# Shaping a nanobody against a Pseudomonas antibiotic biosynthesis monooxygenase

The target monooxygenase: MIIPSAYCSTDADQPETPTHFALLIDIEVAPAQQPDIAERLGRYLEQLRELFHQAPGYLGAELRASEDGRHLLGCVHWRSREDWETTWDCGATRSELFSDSLLRLGARSIHFDSFLVAERLA

The starting nanobody: QVQLQESGGGLVQAGGSLRLSCAASRSLDDSFMTNWYRQPPGMQRELVATIRGKGTTNYADSVKGRFTISRDRARNTVYLQMNSLKPEDTGVYYCNAIYFDPDELALITYWGQGTQVTVSS

The site is mostly helical. The binder's CDR3 meets a hydrophobic patch around target Y44, L97 and F98, rimmed by R40, Q47, S101 and R104. CDR1 reaches target L51, and CDR2 lies near target T86 and D89.

All structures and binding outcomes here are computed, and none comes from an experiment. Residues are numbered sequentially along each chain, not by an antibody scheme. Each variant is made from, and compared with, the parent sequence, meaning the best design so far.

## CDR3 and the helical face

Q: Binder L105 nestles among target R40, L41, Y44, F98, S101 and L105, while binder L107 rests on target Y44 and Q47. What does L105V+L107N do?

A: Predicted affinity is lower. The binder shifts, V105 loses target L41, F98, S101 and L105, and N107 hydrogen-bonds to target R94. That polar contact probably cannot repay the lost hydrophobic burial.

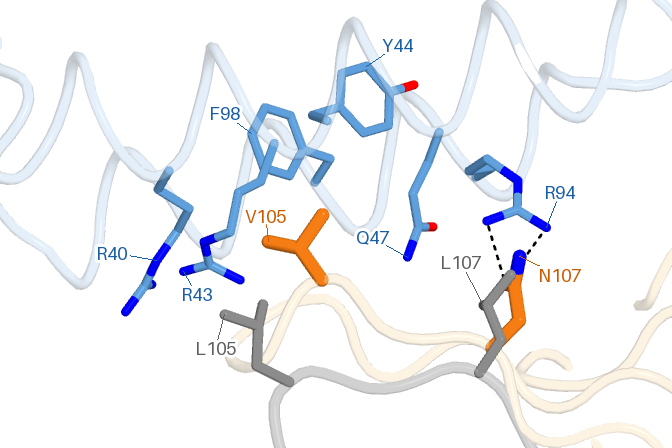
L105V+L107N near target R40, Y44 and R94, with the old binder laid onto the new pose, old side chains gray, new ones orange and target residues blue. The close-ups each come from a single predicted structure, whose polar contacts are dashed; the text follows the consensus of the predictions, so the two can differ.

Q: Binder I98 touches target L51, and binder F100 lies against target Y44, L97 and F98. What if they change along with both leucines, in I98R+F100Y+L105I+L107N?

A: This variant comes out behind in the prediction. In a shifted pose, Y100 and N107 hydrogen-bond to target S101 and Q47 respectively, but R98 only grazes target L51, and I105 loses target L41 and F98. Again, hydrogen bonds seem a poor trade for nonpolar packing.

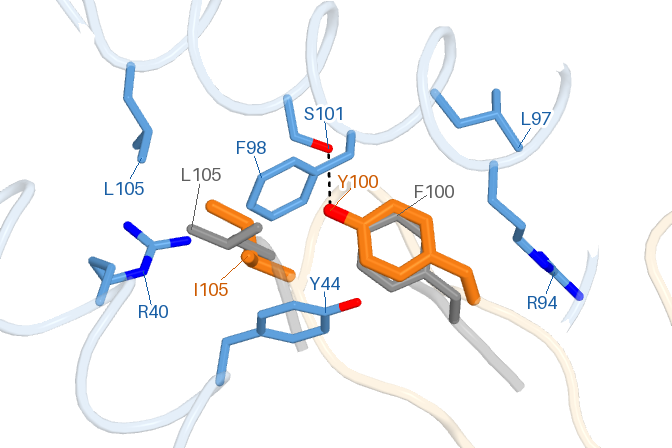
L105I and F100Y among target Y44, L97, F98 and S101.

Q: Binder D30 skims target G91, and binder D103 forms a salt bridge with target R104. How does D30Y+I98F+D103N+L107R fare, given that it also alters the contacts with target L51, Y44 and Q47?

A: It is predicted to be very harmful, and no reliable binding pose emerges. A charge replacing leucine and the removal of a salt bridge are plausible causes, but the substitutions cannot be separated.

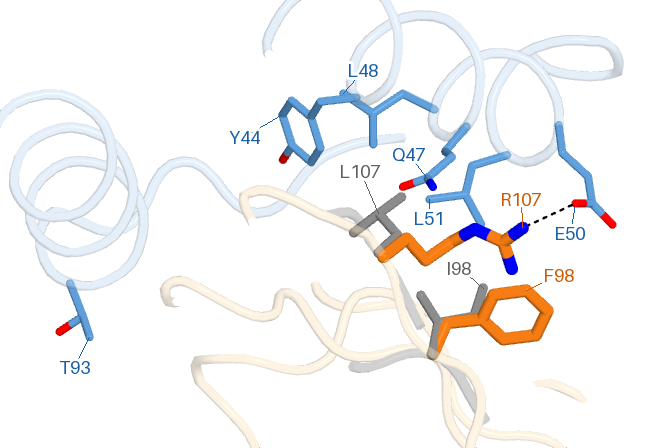
L107R and I98F with target Y44, Q47, L48 and L51.

Q: What about D30E+L105K, which lengthens the acid near target G91 and puts lysine where leucine meets target L41 and F98?

A: Predicted affinity is far lower, and the binder cannot be placed with confidence. Burying a charge is costly, so lysine is a likelier cause than the conservative D30E.

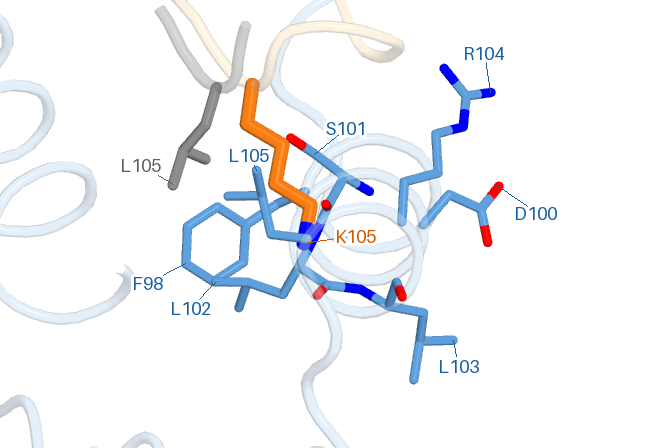
L105K laid onto the earlier design's pose, beside target F98, S101, L102 and L105.

Q: Suppose I98V+L107G trims the binder's side chains facing target L51, Y44 and Q47. What follows?

A: The variant falls far behind in the prediction, with no settled pose. Glycine removes a packing side chain and loosens the backbone, which may matter more than valine's missing carbon.

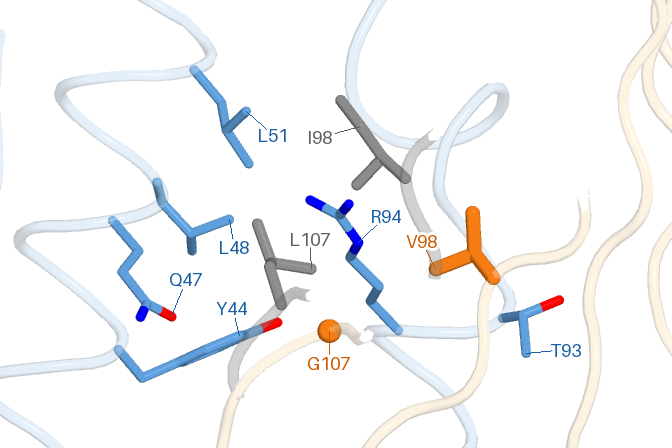
L107G+I98V near target Y44, Q47 and L51.

Q: Binder G53 has no lasting target contact, while binder L105 sits in the patch around target L41 and F98. What comes of G53S+L105F?

A: Predicted affinity is higher, and this becomes the parent sequence. F105 keeps leucine's packing partners and adds target L102, while S53 merely brushes target R94. The larger ring probably fills the hollow better, although it is not tested alone. The gain comes despite losing the salt bridge from binder E104 to target R40.

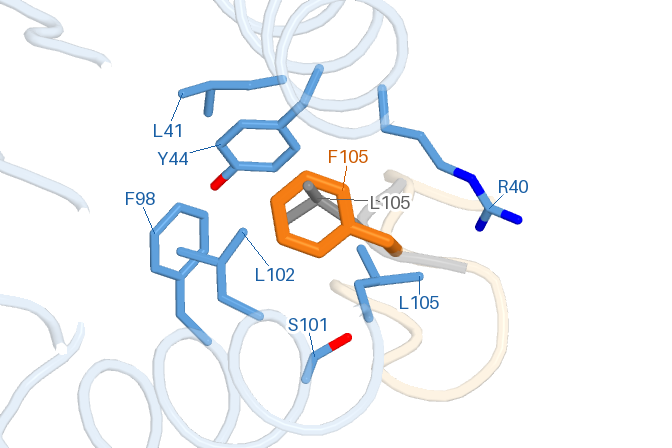
L105F among target R40, L41, Y44, F98 and L102.

## CDR2 and the edges of the site

Q: Binder K54 pairs with target D89, and binder D103 with target R104. Binder I98 touches target L51, and binder L107 now meets target Y44, Q47 and L48. What does K54R+I98L+D103S+L107M do?

A: The combination is predicted to be harmful. R54 and L98 keep their partners, but the pose moves, M107 trades target L48 for W88, and S103 loses the salt bridge. Either loss could contribute.

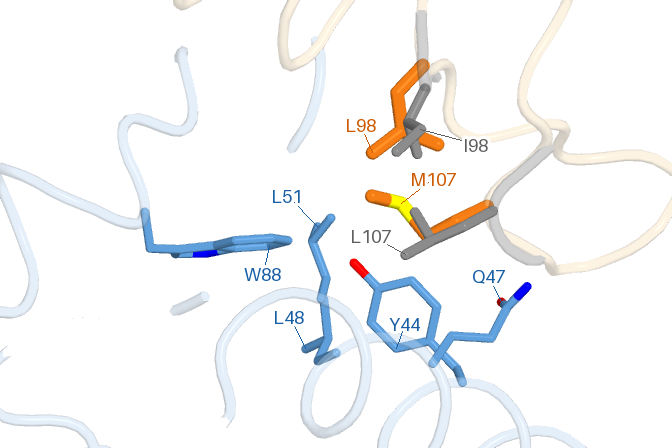
L107M and I98L with target Y44, L48, L51 and W88.

Q: Binder R52 now only grazes target F52, T86 and T87, and binder T56 just reaches target T86. How does R52Y+T56V compare?

A: It is predicted to be harmless, and the parent sequence stays. Y52 settles against target F52, A55 and T87, and V56 against target P56, T86 and T87. This surface appears to accept less polar side chains, though the added contacts bring no clear gain.

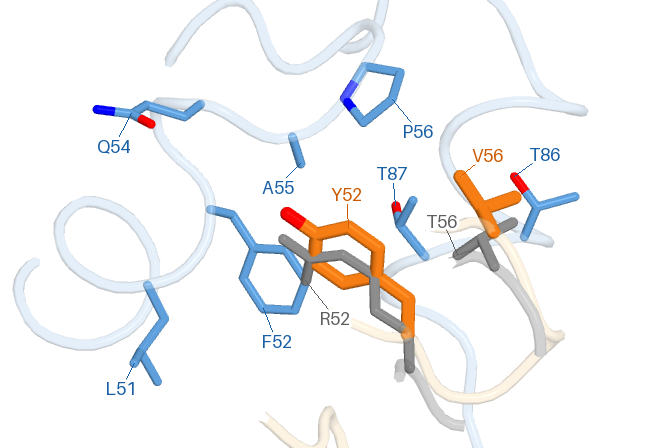
R52Y+T56V beside target F52, A55, P56 and T87.

Q: Binder D29 has no steady partner, and binder A106 lightly touches target Q47. What happens with D29H+A106Y?

A: It comes out behind in the prediction. H29 gains a backbone hydrogen bond with target R94, and Y106 leans on target Q47. These contacts do not explain the decline.

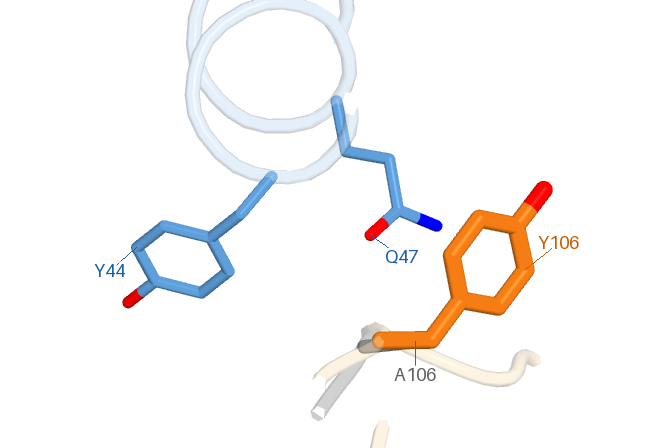
A106Y beside target Y44 and Q47.

## The aromatic residues of CDR3 and CDR1

Q: Binder F105 lies between target R40, L41, F98 and L102, and binder L107 covers target Y44, Q47 and L48. What does F105Y+L107F bring?

A: Predicted affinity is lower. F107 extends to target L51 and W88, while Y105 loses target R40. The hydroxyl may suit the nonpolar hollow poorly, or the added ring may strain the loop.

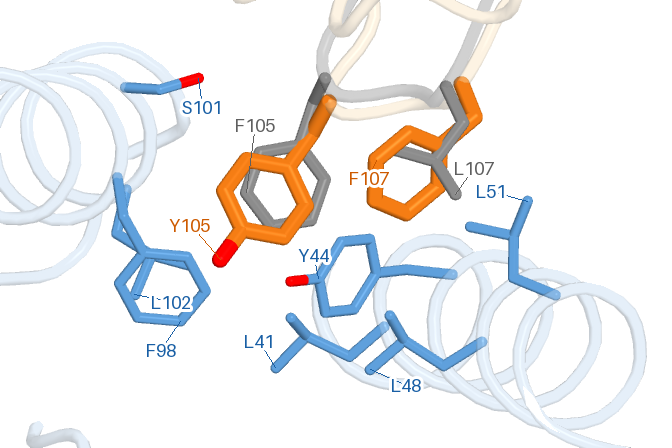
F105Y+L107F among target L41, Y44, L51 and F98.

Q: Binder D30 and S31 make backbone hydrogen bonds with target R94, while binder F100 and F105 both touch target Y44 and F98. What is the effect of D30E+S31N+F100G+F105N?

A: The prediction puts it far behind, without a trustworthy pose. Removing both rings probably strips out the interface's hydrophobic core, though the CDR1 substitutions may contribute.

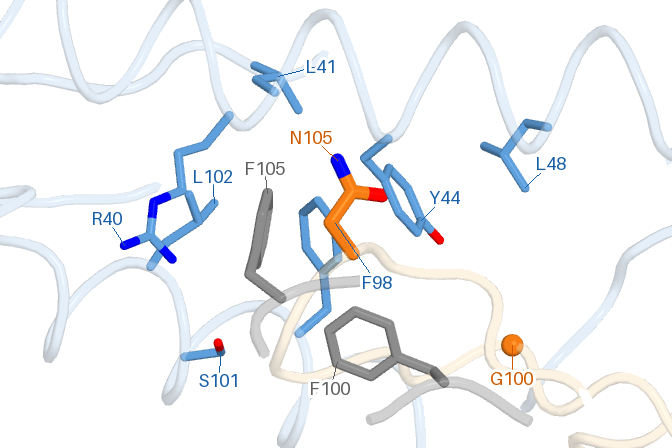
F105N and F100G laid onto the earlier design's pose, near target L41, Y44 and F98.

Q: Binder F32 and S53 each brush target R94. Where does F32I+S53G land?

A: It comes out about level in the prediction and is not carried forward. I32 rests on target R94, and G53 skims target D89. Unless the two substitutions offset each other, this points to F105 as the source of the earlier gain.

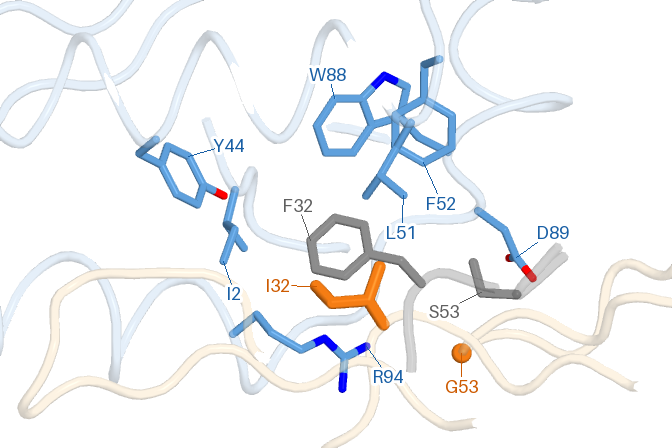
F32I+S53G with target W88, D89 and R94.

Q: Binder M33 has no stable contact in this parent sequence, whereas binder F100 touches target Y44, L97, F98 and S101. What about M33F+F100N?

A: Predicted affinity is much lower, and the pose is uncertain. A small polar amide probably cannot replace the ring against this patch, although crowding by F33 is also possible.

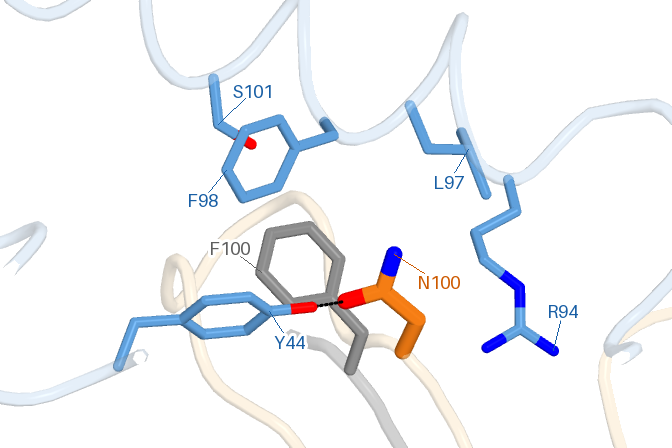
F100N near target Y44, L97, F98 and S101.

## The CDR3 turn and the neighbouring loops

Q: Binder P102 makes backbone hydrogen bonds with target S101 and R104. What if it changes together with the binder's unengaged D29, lightly touching S53 and well-packed F100, in D29E+S53N+F100L+P102L?

A: This set is predicted to be harmful. The binder shifts, with N53 meeting target C90 and binder L102 meeting target L97, S101 and R104. L100 retains only target Y44, suggesting that leucine cannot span the surface the ring covers.

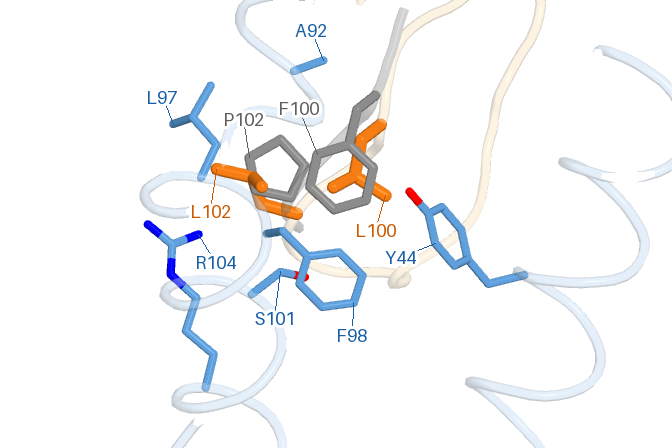
F100L and P102L with target Y44, L97, S101 and R104.

Q: And D29N+P102L, which changes just the unengaged acid and the proline beside target S101 and R104?

A: It also comes out behind in the prediction. N29 finds no partner. The new leucine touches target L97, D100, S101 and R104 but lacks the backbone hydrogen bond to R104. Both variants carrying P102L fit the idea that proline's rigidity holds this turn in shape.

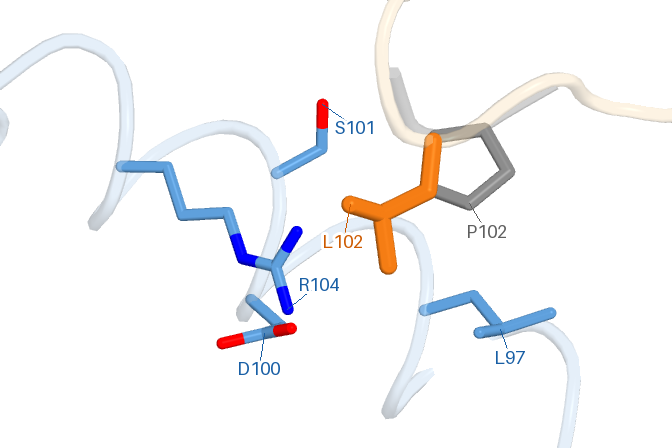
P102L beside target L97, D100, S101 and R104.

Q: Binder S31 hydrogen-bonds to target R94, binder R52 grazes target F52, binder K54 pairs with target D89, and binder I98 touches target L51. What does S31A+R52F+K54G+I98P do?

A: It is predicted to be helpful and becomes the parent sequence. Binder F52 packs against target F52, A55 and T87, P98 keeps target L51, and binder F32 now engages target L48, F52 and W88. The hydrogen bond from position 31 and the salt bridge from position 54 disappear, as does F105's contact with target Y44. Broader nonpolar packing may outweigh these losses. Since Y52 makes similar contacts without a gain, the ring may need backbone adjustments from glycine or proline, and no single substitution can take the credit.

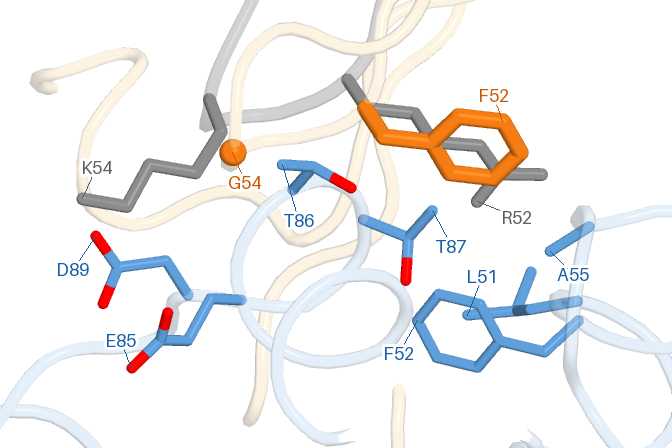
R52F and K54G near target F52, A55, T87 and D89.

## The whole interface

The best design overall carries S31A+R52F+G53S+K54G+I98P+L105F, and its predicted affinity is far higher than that of the starting nanobody, with a confidently modelled interface.

Its sequence: QVQLQESGGGLVQAGGSLRLSCAASRSLDDAFMTNWYRQPPGMQRELVATIFSGGTTNYADSVKGRFTISRDRARNTVYLQMNSLKPEDTGVYYCNAPYFDPDEFALITYWGQGTQVTVSS

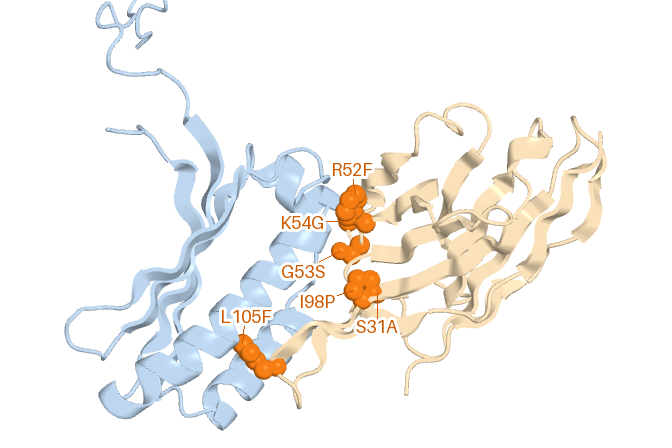
The final complex, with the target pale blue, the binder pale orange and side chains that differ from the start as orange spheres.

The predictions favor a hydrophobic CDR3 against the helices. The binder's F100 covers target Y44, L97 and F98, its F105 fills the hollow by target L41, F98 and L102, and its L107 lies along target Y44, Q47, L48 and L51. Proline is preferred at binder position 102, where the backbone bonds to target S101 and R104.

They also favor a second nonpolar cluster, with binder F32, M33, F52 and P98 gathered around target L51 and F52. Beside it, binder G55 and T56 hydrogen-bond to target T86, and binder S53 to the backbone of target D89.

Although the substitutions all come in combinations, the predictions argue against shrinking binder positions 100, 105 and 107 or making them polar or charged. Extra bulk or an extra hydrogen bond is no guarantee of improvement, and what this target appears to reward is a close nonpolar fit.